# Designing a minibinder for a Mycoplasmatota beta-D-galactosidase

How does a small helical protein grip a surface crowded with charges? The target, a beta-D-galactosidase from Mycoplasmatota (possibly one domain of it), offers strands and loops where acidic and basic side chains mingle with hydrophobic ones. Water already solvates charged groups well, so a binder that covers them must offer something in return.

Target sequence: MIFDKFTNMHKYKNISKEIETAYKWLKENDIKTFENGKHHITDKIWLLKKEVRPTDLKDLVCEMHYETIDIHLFSGVDELVVFAPQIDLSAKDIIKEYDKQSDTVLFKIKNKETVMNLTEDSFMLFMPFETHCPGINPNMEVITKYIIKIKVS

Starting binder: SKEEEIIANVTVQMRPIIEANKTPDSDIDWVYKQVYIKIVKLAGAGLTEAEVYDKAEAAVYEVAAEDRARQKKKKARDKKGKQ

Here is the predicted structure of the unmutated complex.
Amino acid sequence: MIFDKFTNMHKYKNISKEIETAYKWLKENDIKTFENGKHHITDKIWLLKKEVRPTDLKDLVCEMHYETIDIHLFSGVDELVVFAPQIDLSAKDIIKEYDKQSDTVLFKIKNKETVMNLTEDSFMLFMPFETHCPGINPNMEVITKYIIKIKVS
Amino acid sequence: SKEEEIIANVTVQMRPIIEANKTPDSDIDWVYKQVYIKIVKLAGAGLTEAEVYDKAEAAVYEVAAEDRARQKKKKARDKKGKQ
């Protein structure tokens, strides 16, 4: 995973050139003015803008993707995100089984050792198979998520 | 705990109901997340498993209808923006 200042995003182009493409696109587009939904950028890159009901740290909804990179951007309010390496997933922890259309498995975790604050000047990048539990804010009934998705392969 | 068992059991029980009410355009992860959050709140309020089941099932229908409405609005916008 990567947690860095937004202005440093261009420094990660050697991981994926699509990161630099997304960074340049984000500098030229005011995503706050976009409608909710999926927005095409390239054949490998799109933006998701959607309203979500946040959770608290007590009852996390965690996710993992198999075929995409996630870049989580500032939501307009402080948002906590949990990262958890080396997850042994049991059937009782699964909320939604993996499906190829969403490229997502949803699950709960018991361990929350790494809690990070996604702020105005930062981004969080999650590689495929990295567990992340975003959208944590105990003070809001709704937050707007902005996520760049990059197809790997 | 009993609360954790209710959450796990009802979550599994809602899967076929969620799947039966989705469309090809559904944001299925959003639907699962909304239903799960509701199940957790209901179980935390001290309801029985049967009560949590009934209210969770009602929530599935409401969330699925909201999802369909959101996707229909998005499709109408995409058609206008194509021209």

All structures and outcomes here are predictions from a model, and none has been checked by experiment. Each design is made from the best binder so far, called the baseline, and compared with it. Substitutions are always in the binder, and target residues are labelled as such.

Design 1. R77L replaces a helix 3 arginine that only grazes target E35 and N36. The predicted hold on the target is neither tighter nor looser. Leucine rests against target E35, and the positive charge it replaces seems to contribute little in this pose. The starting binder remains the baseline.

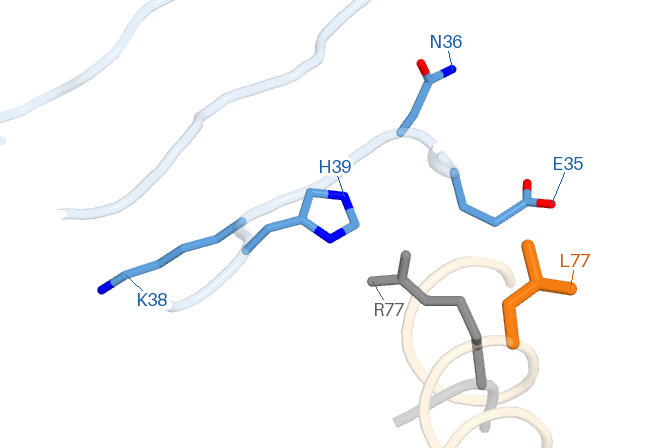
R77L near target E35 and N36, with the old side chain in gray, the new one in orange and target residues in blue. These views use one predicted model apiece and draw its polar contacts as dashes; the discussion ignores those that don't recur across predictions.

Design 2. Y32Q removes a helix 2 tyrosine that lies against target K96. This pushes predicted binding sharply downward, and the substitution is dropped. The model cannot place the binder reliably, so there are no new contacts to inspect. A plausible reason is that an aromatic ring covers the hydrocarbon stem of lysine better than a flexible, polar glutamine can.

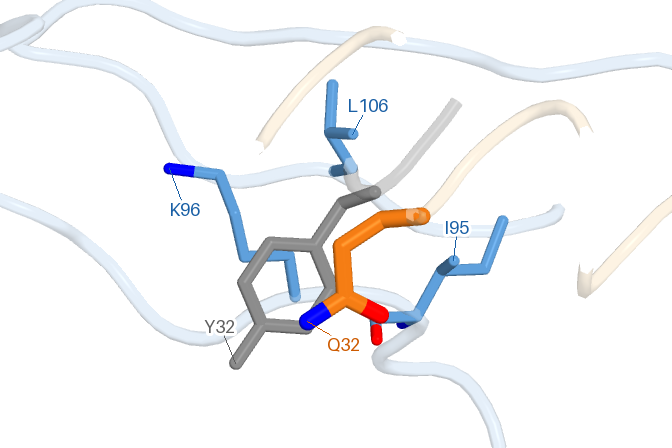
Y32Q beside target I95, K96 and L106.

Design 3. A50K/A58K puts lysines in place of two helix 3 alanines, neither in regular contact with the target. This binder is predicted to bind about as strongly as the baseline, which stays. The lysines also find no lasting partner, so their charges probably sit too far away to matter.

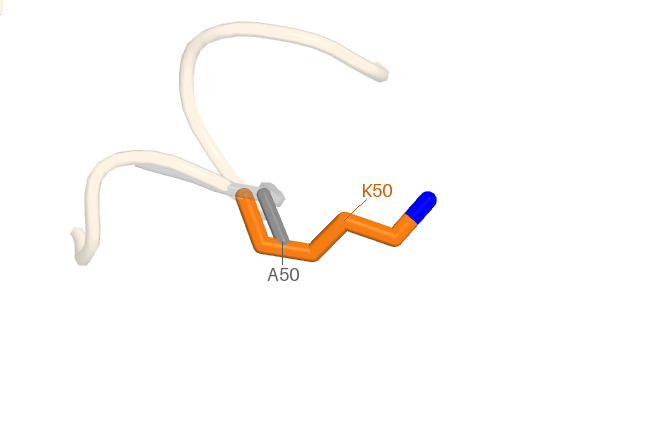
A50K, with no target residue near enough to draw.

Design 4. T11F/Y32K changes a helix 1 threonine resting on target I95, along with the tyrosine against target K96. Adding the pair is expected to make binding much weaker, and it is set aside. No dependable pose emerges. Losing the ring may be enough, given design 2, and the new lysine could repel target K96, but the part played by T11F is unknown.

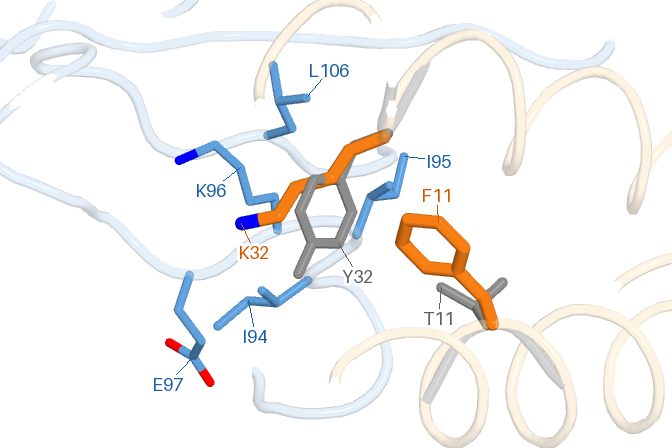
T11F/Y32K overlaid on the baseline pose, near target I95, K96 and L106.

Design 5. T11Y/I28T alters the same threonine on target I95 and a helix 2 isoleucine that brushes target K96 and D99. Under these substitutions, modelled binding is far worse, and neither is kept. Y11 lies on target I95 and hydrogen-bonds to its backbone, while T28 meets target K96. However, the salt bridges from R15 to target E97 and from D27 to target K50 disappear, and D29 leaves target L106. The local gains may come at the expense of the wider fit.

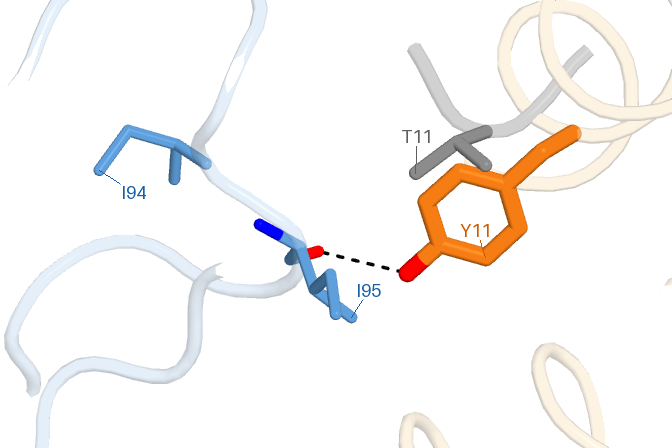
T11Y next to target I94 and I95.

Design 6. W30R/I37D places charges on helix 2, where the tryptophan skims target E51 and the isoleucine sits against target T55. Checked in silico, it looks like a large downgrade, and the baseline stands. The binder has no well-defined placement. Covering an aspartate where a hydrophobic group used to sit could be costly, although either substitution might be responsible.

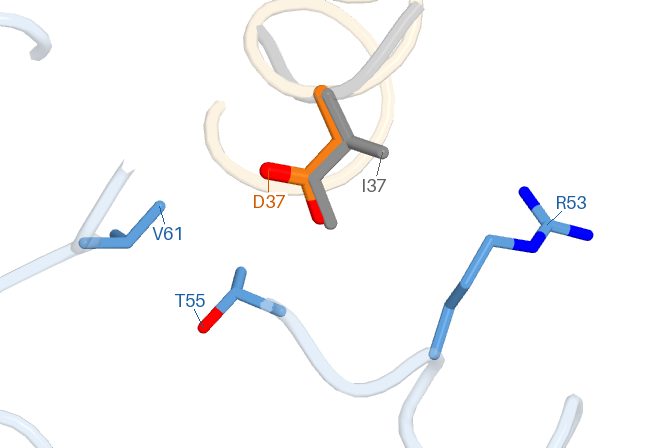
I37D overlaid on the baseline pose, with target R53, T55 and V61.

Design 7. A58K/R77K changes an alanine away from the interface and the arginine at the edge of target E35 and N36. The computed hold on the target is essentially unchanged, so the pair is not adopted. K58 has no stable partner and K77 just reaches target E35, which suggests again that both positions are peripheral in this baseline.

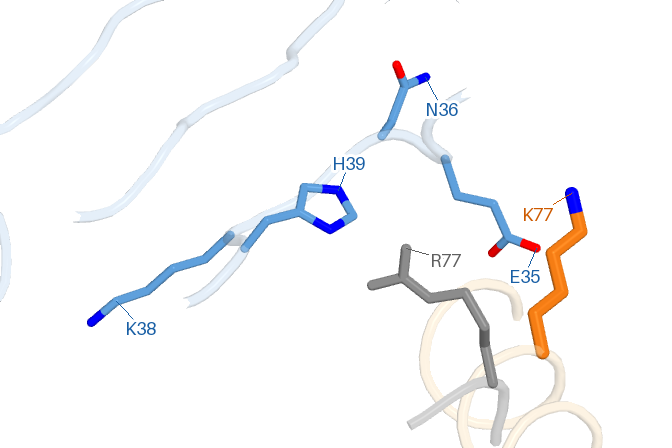
R77K near target E35, N36, K38 and H39.

Design 8. I37K replaces only the isoleucine against target T55. It drives predicted binding steeply downward and is discarded. The model settles on no trustworthy pose, but this time the loss belongs to position 37 alone. Together with design 6, it suggests that this spot suits a nonpolar side chain better than a charge of either sign.

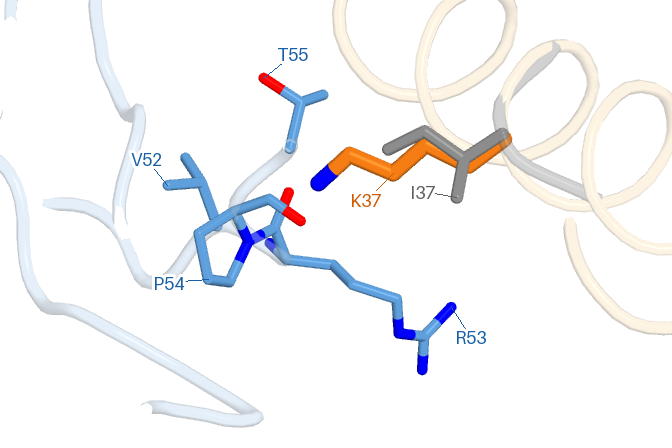
I37K overlaid on the baseline pose, beside target V52, R53, P54 and T55.

Design 9. D54A removes a helix 3 carboxylate that has no persistent target contact. The binder is expected to bind about as strongly as the baseline, which is retained. Alanine likewise stays clear of the target. Elsewhere, the hydrogen bond from Q34 to target R53 vanishes, hinting that this bond is worth little.

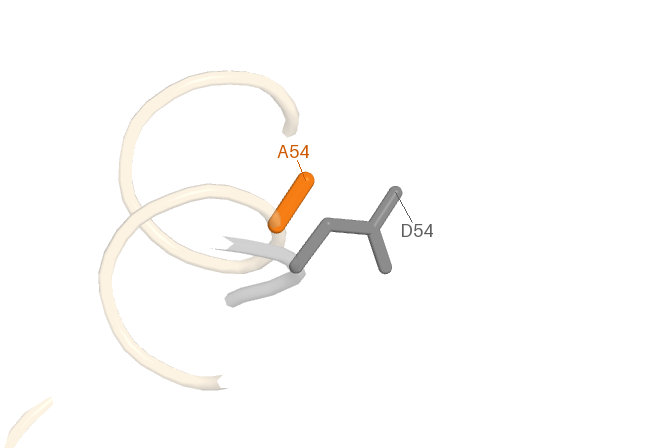
D54A, with no target residue within drawing range.

Design 10. D29F/R77K pairs the lysine swap near target E35 and N36 with a change on helix 2. There, D29 forms a salt bridge with target K96, hydrogen-bonds to target T104 and nestles against target T104 and L106, close to the like charge of target D99. The pair should make binding much weaker, according to the model, and is rejected. No reliable pose is found. Since R77K is tolerated in design 7, the likelier cause is the bulky, uncharged phenylalanine.

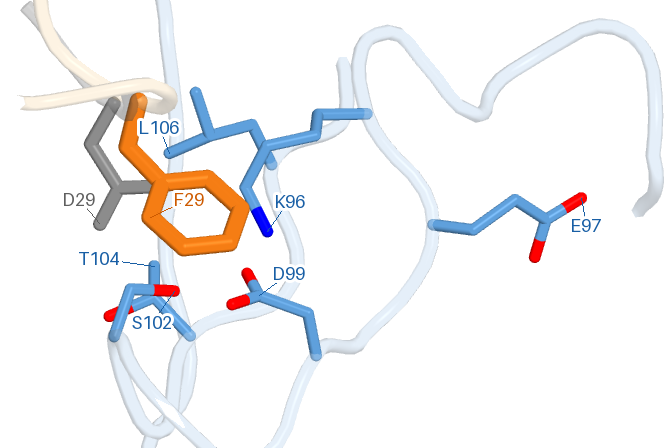
D29F overlaid on the baseline pose, among target K96, D99, T104 and L106.

Design 11. S26I/Q34K changes a loop serine with no regular target partner and the helix 2 glutamine that hydrogen-bonds to target R53. With this pair, predicted binding is far worse, and the baseline stays. The pose is too uncertain to read. Repulsion between K34 and target R53 is one possibility and a disturbed binder loop is another.

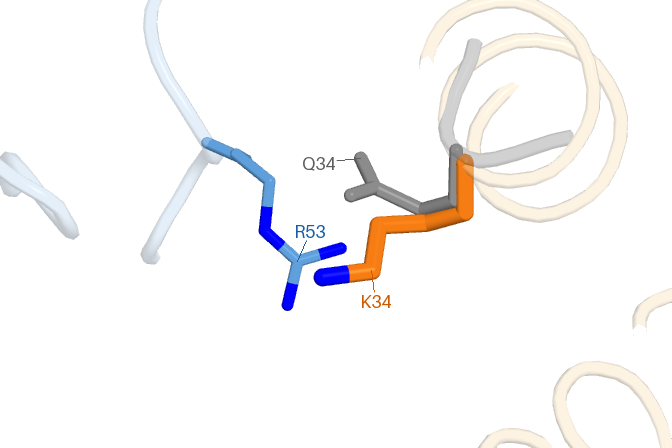
Q34K overlaid on the baseline pose, next to target R53.

Design 12. D29S/R70K shortens the aspartate that bridges to target K96 and swaps a helix 3 arginine lightly touching target E51. In the model this looks like a downgrade, and it is not kept. S29 only brushes target K96, S102, T104 and L106, and K70 makes no lasting contact. Binder K33 also loses its salt bridge to target E63 and its contact with target L106. As in design 10, the missing carboxylate is a reasonable suspect, though R70K may contribute.

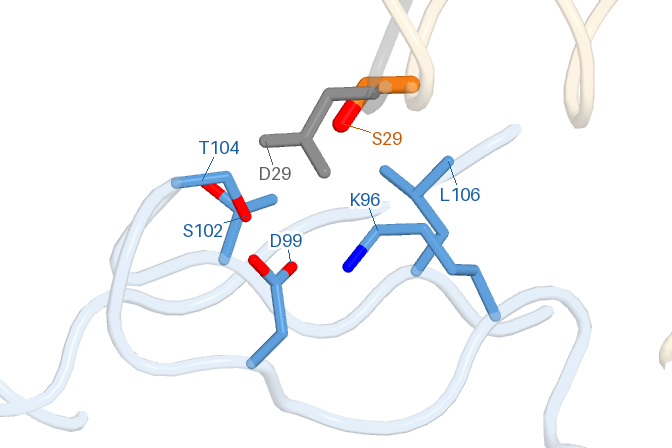
D29S among target K96, D99, S102, T104 and L106.

Design 13. Q34M/K74V replaces the glutamine bonded to target R53 and a helix 3 lysine lying on target G37. The predicted hold on the target is much tighter, and this design becomes the baseline. The new side chains themselves touch little: M34 grazes target T55, and V74 grazes target N36 and E51. Elsewhere, R15 gains a hydrogen bond to the backbone of target I95, W30 settles on target R53, and I37 meets target D59. D29 escapes the like charge of target D99 but stops resting on target T104, and K33 loses its bridge to target E63. The benefit probably comes from a resettling of the interface, and neither substitution can be credited alone.

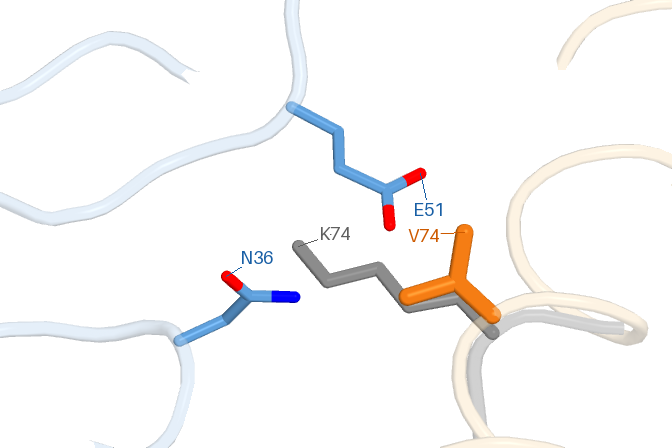
K74V near target N36 and E51, with the earlier binder overlaid on the new pose.

Design 14. R15L/Q71V changes a helix 1 arginine that bridges to target E97 and hydrogen-bonds to the backbone of target I94 and I95, plus a helix 3 glutamine that skims target R53. The pair sends computed binding far downward and is dropped. Neither new residue keeps contact with the target. Binder D67 and R70 also lose their interactions with target R53, as does K82 with target E35. Leucine's side chain has neither charge nor hydrogen-bond donors, making R15L the more likely cause.

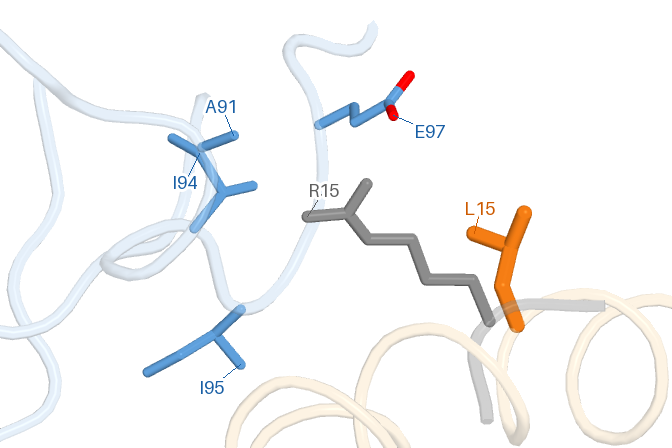
R15L near target A91, I94, I95 and E97.

Design 15. D29W replaces the aspartate that now bridges to target K96 and rests on target L106. This binder is predicted to bind much more weakly than the baseline, which stands. The pose shifts, W29 finds no stable contact, and T11 comes off target I95. The phenylalanine, serine and tryptophan designs all lack the carboxylate, so lost charge pairing may matter as well as size.

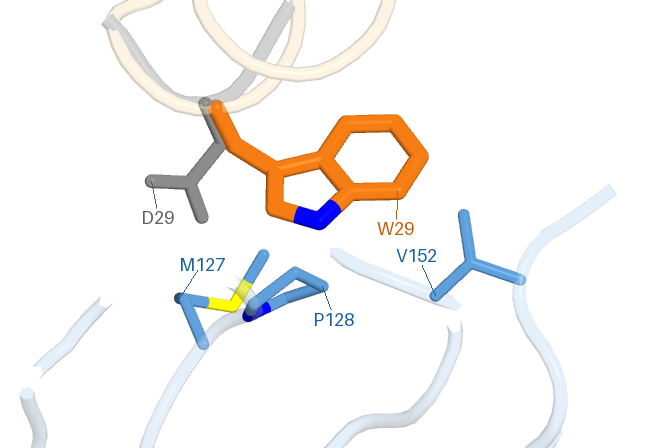
D29W with target M127, P128 and V152, the earlier binder overlaid on the new pose.

Design 16. W30E/Y32V removes the tryptophan on target R53 and the tyrosine on target I95 and K96. These substitutions are expected to make binding weaker, and they are not carried forward. In a shifted pose, E30 touches target V52 and hydrogen-bonds to the backbone of target R53, while V32 meets target K96 and L106. R15 and D29 gain packing against target K96, and D29 bonds to target S102. However, R15 loses its bonds to the backbone of target I94 and I95, and Y36 leaves target K108. The rings may help hold the binder where those interactions can form.

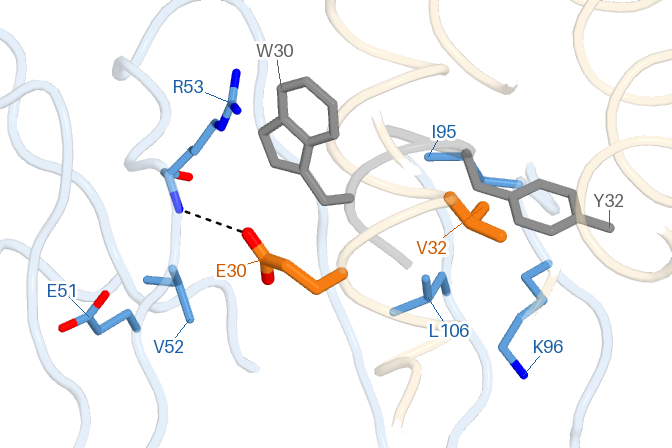
W30E/Y32V with target V52, R53, I95, K96 and L106.

Design 17. R70G/R77K changes two arginines that, in this baseline, form salt bridges with target E51, with R70 also lying against target R53. Computationally it looks like a downgrade, so both arginines stay. Neither replacement holds on to the target. Losing the pairing with target E51 is a likely cause, and glycine may also weaken helix 3. Design 7 does not clear R77K, because R77 lacks this salt bridge in the starting binder.

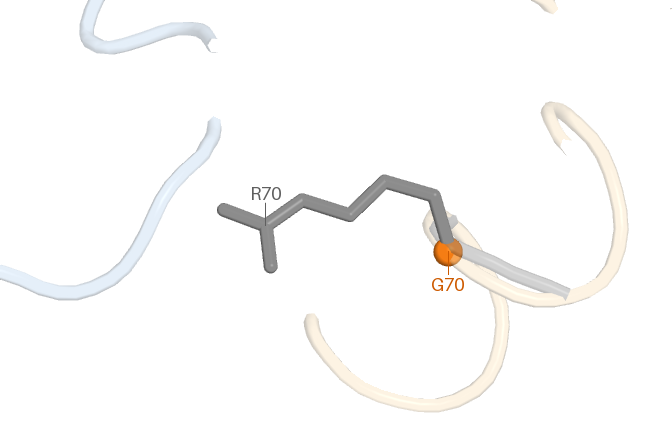
R70G with the earlier binder overlaid on the new pose and no target residue close enough to draw.

Design 18. R70Y puts an aromatic ring in place of the arginine that engages target E51 and R53. The predicted hold on the target is tighter, and this design becomes the baseline. Y70 hydrogen-bonds to target E51 and lies against target R53 and V142. Unlike glycine, tyrosine keeps a polar link to the glutamate, and it probably also benefits from covering target R53 without bringing a positive charge alongside it.

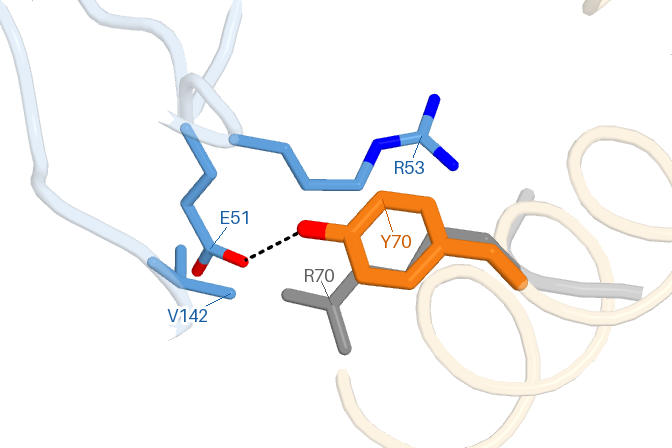
R70Y with target E51, R53 and V142.

The best design overall carries Q34M/R70Y/K74V. It is predicted to bind far better than the starting binder, and its interface is modelled with confidence.

Final binder: SKEEEIIANVTVQMRPIIEANKTPDSDIDWVYKMVYIKIVKLAGAGLTEAEVYDKAEAAVYEVAAEDRAYQKKVKARDKKGKQ

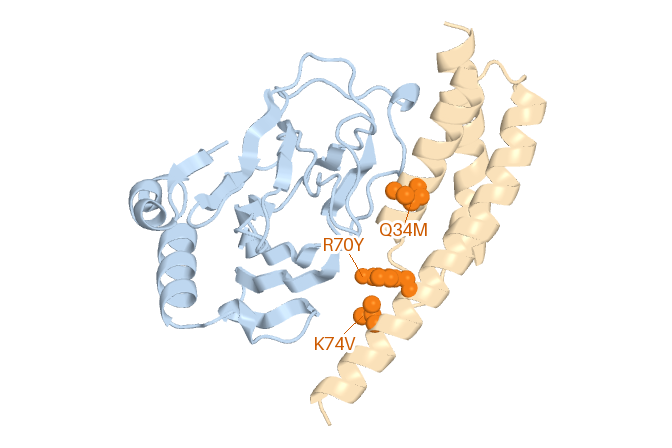
The final complex, with the target in pale blue, the binder in pale orange and the Q34M/R70Y/K74V side chains as orange spheres.

The predictions favor a binder that combines matched charges with aromatic and hydrophobic packing. At target residues I94 to E97, they favor arginine at binder position 15 to engage the backbone and target E97, aspartate at 29 to pair with target K96, and tyrosine at 32 to cover target I95 and K96. Binder T11, K33 and Y36 add packing across target I95, V61 and L106, though the latter two are never varied. Position 37 appears to need a nonpolar side chain such as isoleucine.

Around target E51 and R53, the favored arrangement has tyrosine at binder position 70, with W30 against target R53, D27 and D67 pairing with that arginine, and R77 pairing with target E51. M34 and V74 are favored as a pair, while the changes tried at 50, 54 and 58 make little difference. The predictions argue most directly against tryptophan at 29, glutamine at 32 and lysine at 37. Paired substitutions also counsel against removing R15 or placing a large ring at 11, lysine at 34 or glycine at 70.